The target was an Apea-like HEPN domain-containing protein from Microbacteriaceae, possibly a single domain of it: MSINLRPLPQIVAGIIAKPGYSEADFLFVATVLDRLGEEWVNVPKILTKEKFLEVRRAIAAVDVPDDFQITNVSTFAARTEAIADLLPAKVWDKLGLDKASWTTSLKRYRNLVAHSDAQKAAHREFMTGNGLPALRDATIVVVTLLMAQHMGVTDDALVFAAERQRYSWIQKYTNGTLTFTTKGLGAES

The starting design was a 64-residue minibinder: MREERKEFILRIAPDIAEKFKSKFDEHTLETIKESIQKLDFDDDEDDIDILMKVYRVFFKVAKQ

Predicted starting complex, target first:
Amino acid sequence: MSINLRPLPQIVAGIIAKPGYSEADFLFVATVLDRLGEEWVNVPKILTKEKFLEVRRAIAAVDVPDDFQITNVSTFAARTEAIADLLPAKVWDKLGLDKASWTTSLKRYRNLVAHSDAQKAAHREFMTGNGLPALRDATIVVVTLLMAQHMGVTDDALVFAAERQRYSWIQKYTNGTLTFTTKGLGAES
Amino acid sequence: MREERKEFILRIAPDIAEKFKSKFDEHTLETIKESIQKLDFDDDEDDIDILMKVYRVFFKVAKQ
């Protein structure tokens, strides 16, 4: 197994050492997660090889400029879902974080931050609702646990860490607001 | 709480060293394990914060 972790731990550690709410920090941690997905999981590309060749032949027939290129890759959403599945379900349960809501929110708000001028109203609404800082911090926790798992920390130890983090970490930033939908708020009562 | 977190560090350090046994020489593996086990932390740090300190120490030593 090749150790291919540069510079990912330094990026995450730098974000933790400089606490604050920024779009750049969110984009950096989302980029770390995306690179982990590329390195640690095997996710199907959008097109089969056969269909991709068919598309390339059709494009070649249209006489496009030489510098026009298409690539067949997996999506960020698919890589994110696949890497989230590496963590045991009990870890997600102990975090109090709905995996599906987290992956959906991560995709949505990574796209919003990347195209911020086109989505300013939605971006501001997310920021004023503490959504982006909560999503950033949840993503840092998930990345940290994934890195620990990759380094050989057992699933039982990950569950133990996740269980203890929920109380100190959630209370520090927002009481019970790590879910990124209203789903689950009524379950606390 | 602090004692449980000390026990957490002591539990994970050998597992990390064993995972990378084929990648580093014995001296480096011992340095990694010892450096992780010597980590200190504030009372308000949790196990996630500790895992990030473990990462920093691991990559500092492994980079050498």

The site was largely helical and hydrophobic. Binder helix 1 ran along target M151, V153, A157 and F160 toward R164, while helix 3 lay against target P9, V12 and A13 and the stretch from V141 to M151. Every structure and outcome reported here was computed, so all statements about binding are predictions. Each trial made replacements in the best binder so far, called the reference, and was compared with it.

## Trial 1: R11K, D47N, L51R

Binder R11 rested on target A157, D47 on A161 and R164, and L51 on A148. With all three replaced, the design was a much poorer predicted binder and had no reliable pose. Placing a charged arginine against an alanine methyl group may have been costly, although the effects could not be separated.

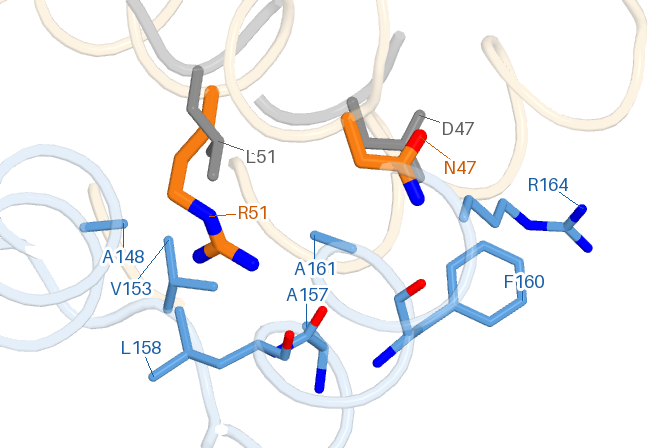
L51R and D47N overlaid on the reference pose near target A148, A161 and R164, with old side chains gray, new ones orange and target residues blue. The close-ups each come from a single predicted structure, whose polar contacts are dashed; the text goes by what most predictions agree on, which may be fewer bonds.

## Trial 2: F8L, Y55F, F59H

These replacements altered three binder aromatics: F8 lay on target A157, F160 and A161, Y55 on P9, M147 and M151, and F59 on L5 and P9. A far poorer predicted binder resulted, with no dependable placement. Losing the ring at 8 or the hydroxyl at 55 could have contributed.

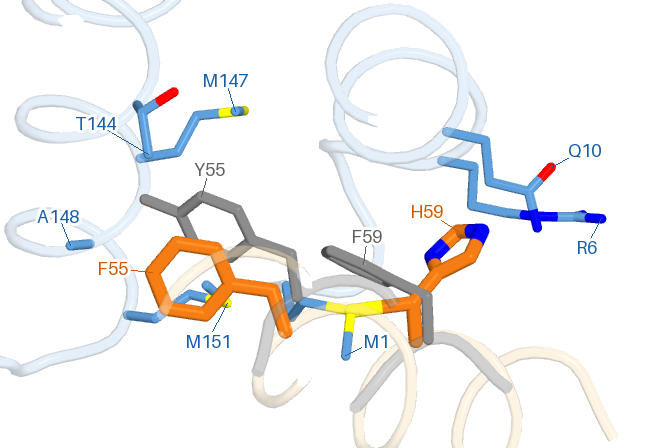
Y55F and F59H beside target R6, M147 and M151.

## Trial 3: D15Q, I16V

Binder D15 only grazed target G152 and T154, whereas binder I16 packed against M151 and V153. The variant was a better predicted binder and became the reference. Q15 contacted target V153 and T154, hydrogen-bonding to the latter's side chain and backbone. V16 made only light contact, and binder K19 lost its hydrogen bond to the target H150 backbone. The longer reach of the glutamine amide plausibly outweighed these losses, though it was not tested alone.

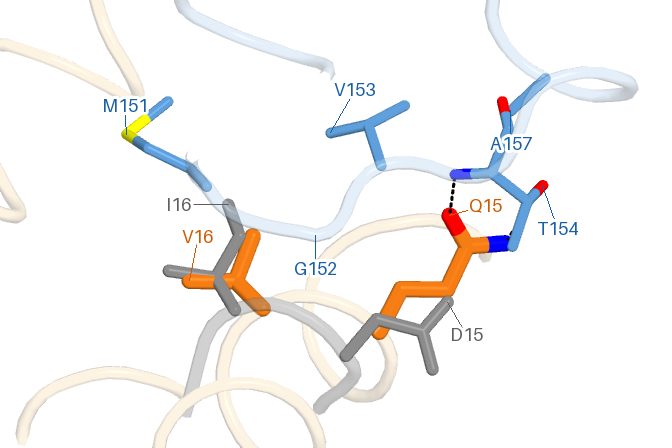
D15Q and I16V near target M151, V153 and T154.

## Trial 4: I12L, Y55F

Binder I12 sat against target V153, and Y55 against P9, M147 and M151. Although chemically conservative, the pair gave a much poorer predicted binder whose position was uncertain. Either the branching of isoleucine or the tyrosine hydroxyl may have mattered; the reference contacts did not reveal which.

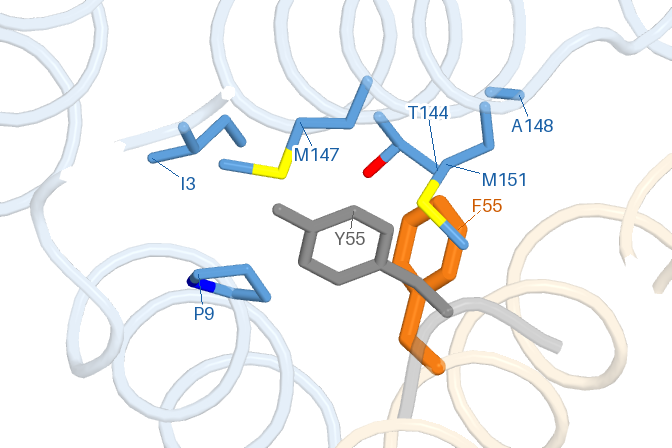
Y55F with target P9, M147 and M151.

## Trial 5: E4Y, K19L, Y55T

Binder E4 formed a salt bridge with target R164, K19 lay along M151 and G152, and Y55 covered P9, M147 and M151. This combination was a far poorer predicted binder, without a credible pose. Removing a charge pair and a large ring together probably cost too much.

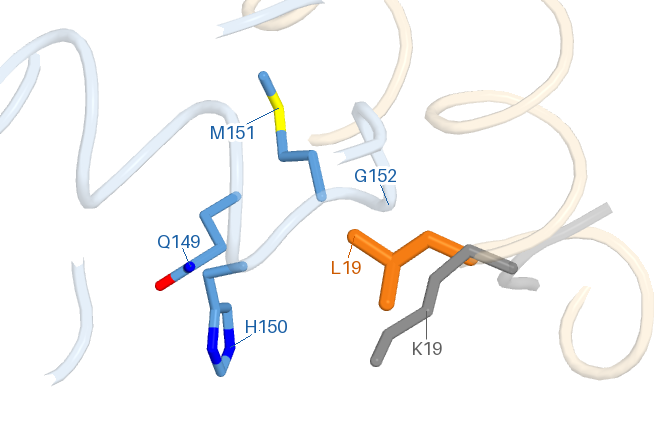
K19L overlaid on the reference pose near target H150, M151 and G152.

## Trial 6: R11E, Q15E, F59V

In the reference, R11 touched target A157, Q15 hydrogen-bonded to T154, and F59 contacted I3 and P9. Replacing them produced a much poorer predicted binder that could not be placed reliably. Glutamate cannot donate hydrogen bonds as glutamine does, and two new negative charges near target D156 may have been unfavorable.

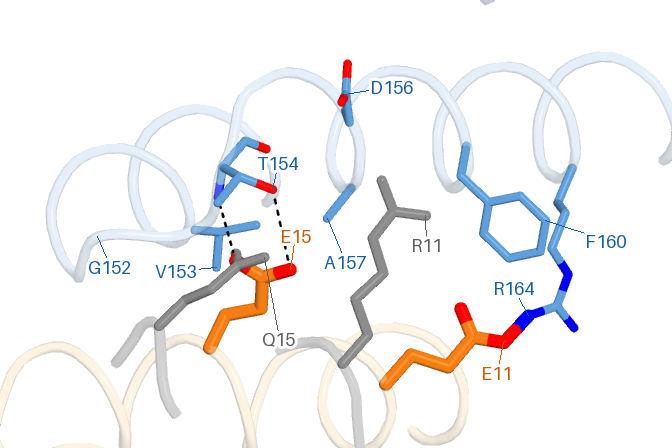
Q15E and R11E near target T154, D156 and A157.

## Trial 7: R11H, F20L, E45A

Binder R11 contacted target A157, F20 rested on M151, and loop residue E45 brushed R166. The design emerged as a far poorer predicted binder, its pose unresolved. Leucine may have covered the methionine less well than a flat ring, but the other replacements could also have been responsible.

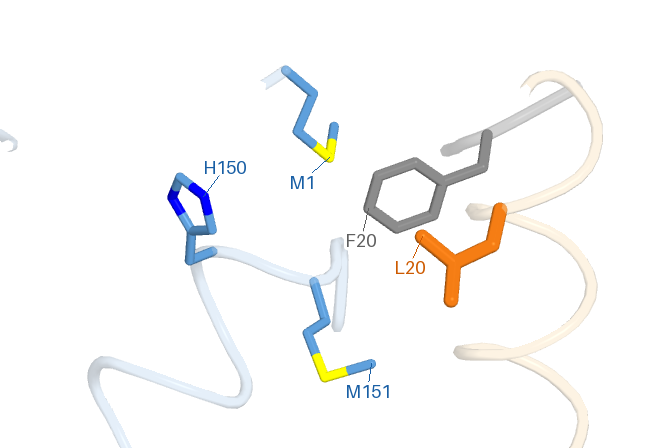
F20L beside target M1, H150 and M151.

## Trial 8: R5Q, D44N, F59D

Binder R5 lay near the like-charged target R164, D44 made a backbone hydrogen bond with R166, and F59 packed against I3 and P9. The variant was about as good a predicted binder as the reference, which was retained. Q5 and N44 made no lasting target contact, while D59 formed a salt bridge with target R6. That charge pair may have offset the lost ring. Any relief of repulsion was perhaps cancelled as binder R2 approached target R164.

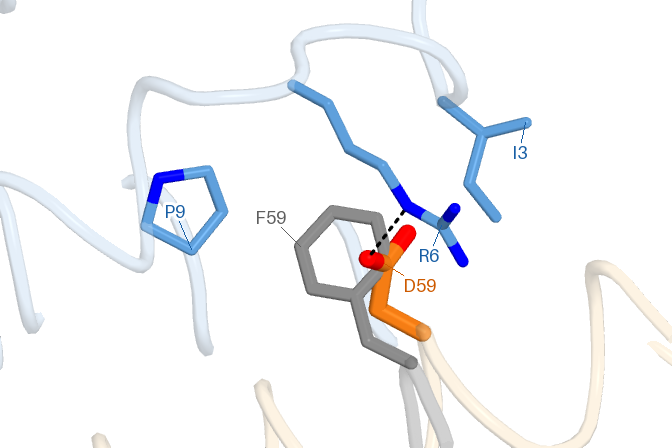
F59D with target I3, R6 and P9.

## Trial 9: F20I, I48V

Binder F20 lay on target M151, and I48 nestled among V141, T144, L145, A161 and Q165. Shrinking both made a much poorer predicted binder with no trustworthy pose. Valine may have underfilled the pocket around position 48, and isoleucine may have fitted M151 less well than the ring.

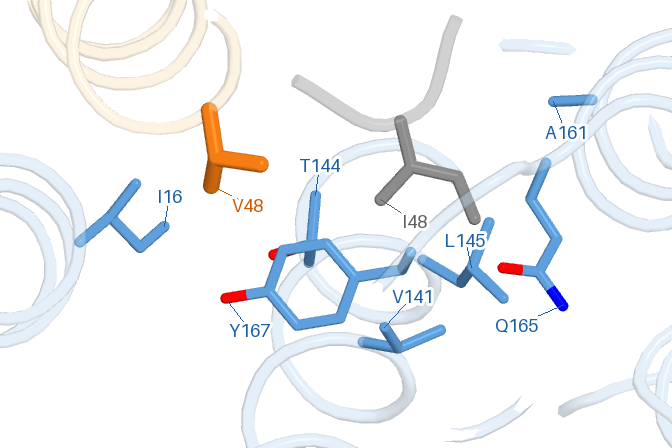
I48V overlaid on the reference pose among target V141, T144, L145, A161 and Q165.

## Trial 10: F8K, Y55F

Binder F8 covered target A157, F160 and A161, and Y55 met P9, M147 and M151. The result was a far poorer predicted binder, lacking a convincing placement. Lysine seemed ill suited to the nonpolar patch under F8. Y55F had now accompanied three such outcomes, which cast suspicion on the missing hydroxyl without isolating it.

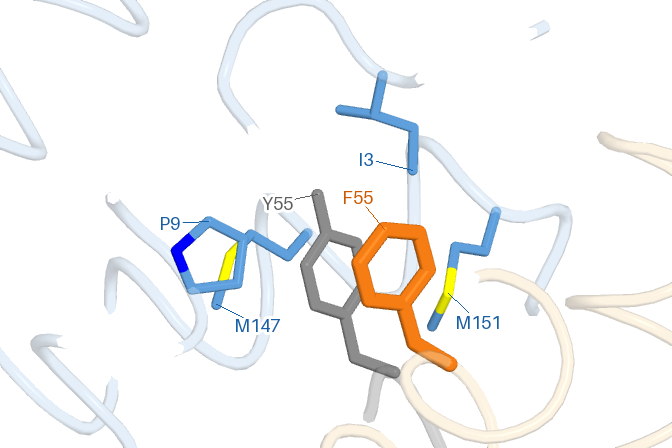
Y55F overlaid on the reference pose near target I3, P9, M147 and M151.

## Trial 11: F20W, K63N

Binder F20 packed against target M151, while K63 had no persistent target contact. These replacements yielded a better predicted binder, which became the reference. W20 spread over target M1, I3 and H150 and hydrogen-bonded to the M151 backbone; binder V16 and V54 also settled against M151. N63 remained clear of the target. The indole, offering both a broader surface and an NH donor, was therefore the likelier source of the gain.

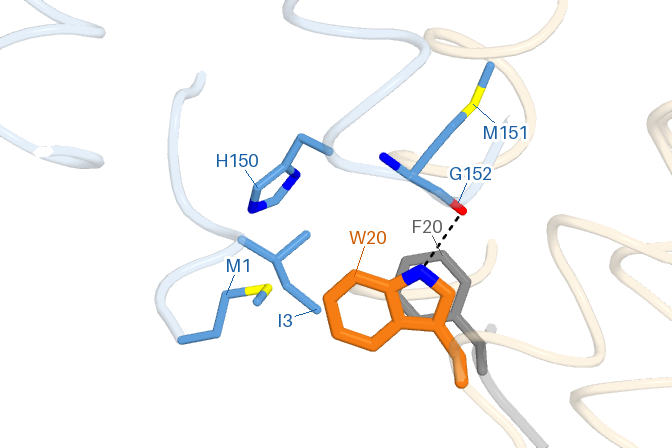
F20W beside target M1, I3, H150 and M151.

## Trial 12: D44N, L51Y, Y55M

Binder D44 made a backbone hydrogen bond with target R166, L51 contacted A148, and Y55 lay on P9, M147 and M151. The variant proved a much poorer predicted binder, with no settled pose. Since D44N had been tolerated in trial 8, crowding at 51 or loss of the ring at 55 was the more probable cause.

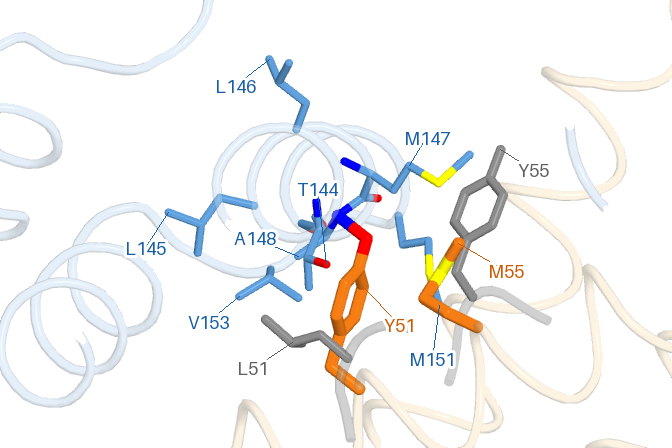
L51Y and Y55M near target M147, A148 and M151.

## Trial 13: R5L, Y55K

Binder R5 stood near the positive charges of target R164 and R166, and Y55 occupied the surface formed by P9, M147 and M151. A far poorer predicted binder followed, and its placement was unreliable. Any benefit from removing the arginine was probably overwhelmed by putting a charged lysine into a hydrophobic site.

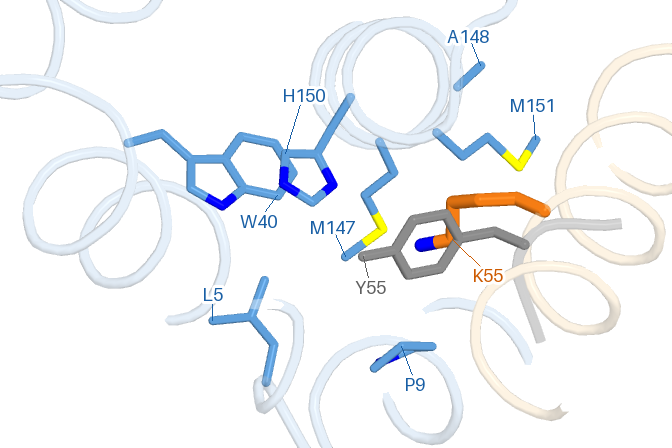
Y55K overlaid on the reference pose near target P9, M147, H150 and M151.

## Trial 14: F8P, Q15L

Binder F8 rested on target A157 and F160, and Q15 hydrogen-bonded to T154. This design was a much poorer predicted binder. P8 made no stable target contact, and L15 touched T154 without hydrogen bonds. The binder also lost the E4 salt bridge to target R164, along with packing by R11 and K19. Proline may have distorted helix 1, which would explain losses spread along its length.

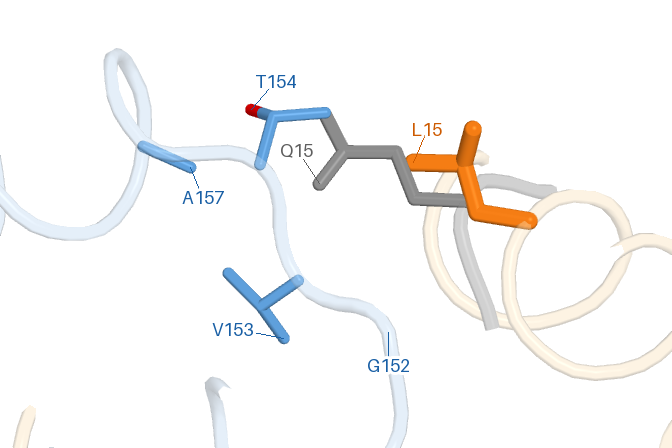
Q15L near target V153, T154 and A157.

## Trial 15: L39V, D47N, R56I

Binder L39 had no regular target contact, D47 touched target A161 and formed a salt bridge with R164, and R56 rested on A13. The three together made a better predicted binder, adopted as the reference. I56 packed against target P9, Q10 and A13, N47 kept A161 but gave up the salt bridge, and V39 stayed off the target. Binder Y55 gained a hydrogen bond to target H150 and E4 gained contact with F160, while D44 lost its bond to R166. A compact hydrophobic residue at 56 plausibly suited this surface better than arginine, although no variant isolated it.

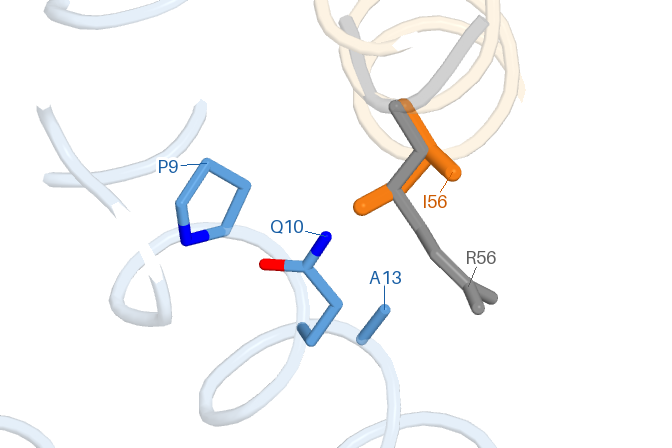
R56I with target P9, Q10 and A13.

## Trial 16: W20A, M52N

Binder W20 contacted target I3, H150 and M151, and M52 reached target V12, A13, I16, T144 and M147. Replacing both left a poorer predicted binder. A20 no longer engaged the target, N52 merely skimmed its pocket, and binder K19 and D46 lost hydrogen bonds to the target backbone. The loss of hydrophobic burial at both positions was the likely reason.

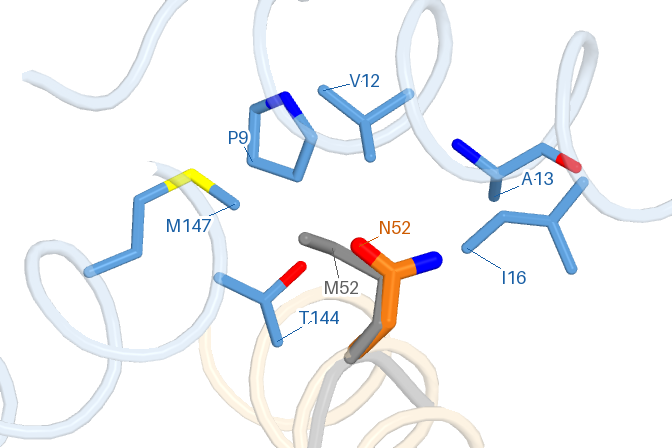
M52N among target V12, A13, I16, T144 and M147.

## Trial 17: R11A, F24L, V54A

Binder R11 lay on target A157, F24 grazed M1, and V54 packed against M151. The variant was neither a clearly better nor a clearly poorer predicted binder, so the reference stood. A11 lost contact and A54 nearly did, while L24 packed against target M1. The lost contacts were apparently minor or compensated, suggesting that arginine at 11 was dispensable.

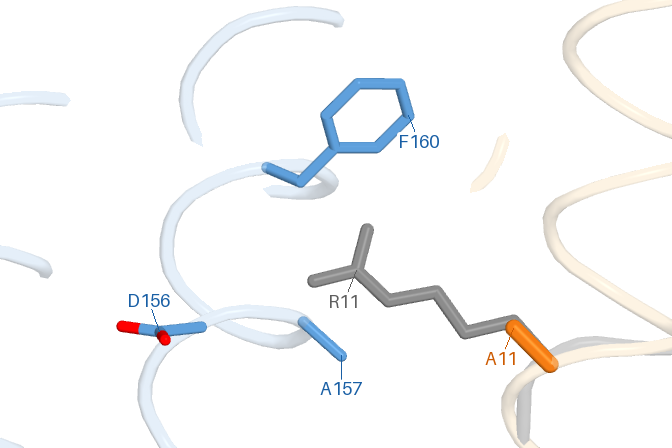
R11A near target D156, A157 and F160.

## Trial 18: F24P, D46I, L51M

Binder F24 lightly touched target M1, D46 lay against Q165 and R166 and hydrogen-bonded to the R166 backbone, and L51 contacted A148. The design was a far poorer predicted binder, with no reliable pose. Isoleucine may have been a poor match for the polar target loop, though proline at 24 or methionine at 51 could equally have disturbed the fit.

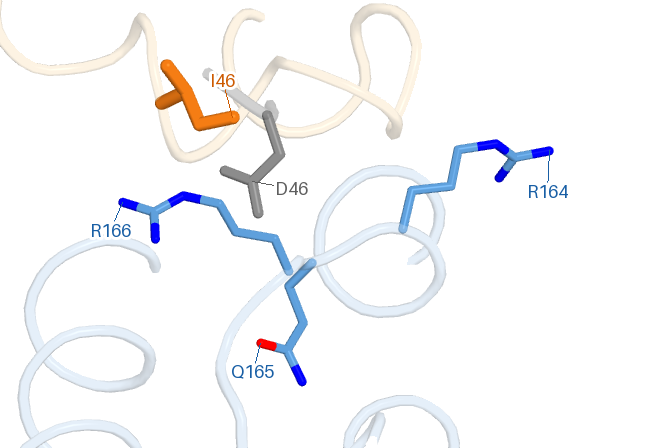
D46I overlaid on the reference pose beside target R164, Q165 and R166.

## The final design

The best design, from trial 15, carried D15Q, I16V, F20W, L39V, D47N, R56I and K63N: MREERKEFILRIAPQVAEKWKSKFDEHTLETIKESIQKVDFDDDEDNIDILMKVYIVFFKVANQ

It was a much better predicted binder than the starting design, with a confidently modelled interface. In this model, binder D49 also formed a salt bridge with target R166, and N63 reached target S2 and I3.

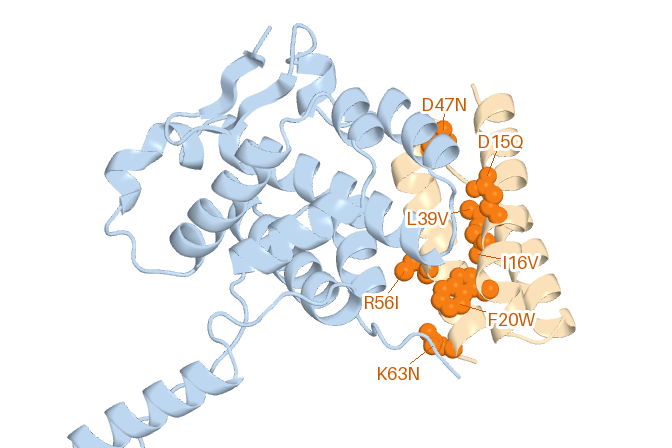
The final complex, with the target pale blue, the binder pale orange and side chains differing from the start shown as orange spheres.

Because replacements were always combined, the preferences of individual positions remained inferences. The predictions favored a hydrophobic core on binder helix 3: I48 in the pocket by target V141 and L145, L51 on A148, M52 by V12 and T144, and I56 over P9 and A13. Tyrosine at 55 appeared especially important, packing against target M147 and M151 and hydrogen-bonding to H150; every variant that replaced it was a much poorer predicted binder. On helix 1, the predictions favored an aromatic at 8 over target F160, a glutamine at 15 for hydrogen bonds to T154, and a tryptophan at 20 beside H150 and M151. Acidic residues at 4, 46 and 49 complemented the target's R164 and R166 edge, while positions 11, 54 and 59 tolerated some change. The predictions argued against charges at 8, 51 or 55, smaller side chains at 20, 48 or 52, and proline within helix 1.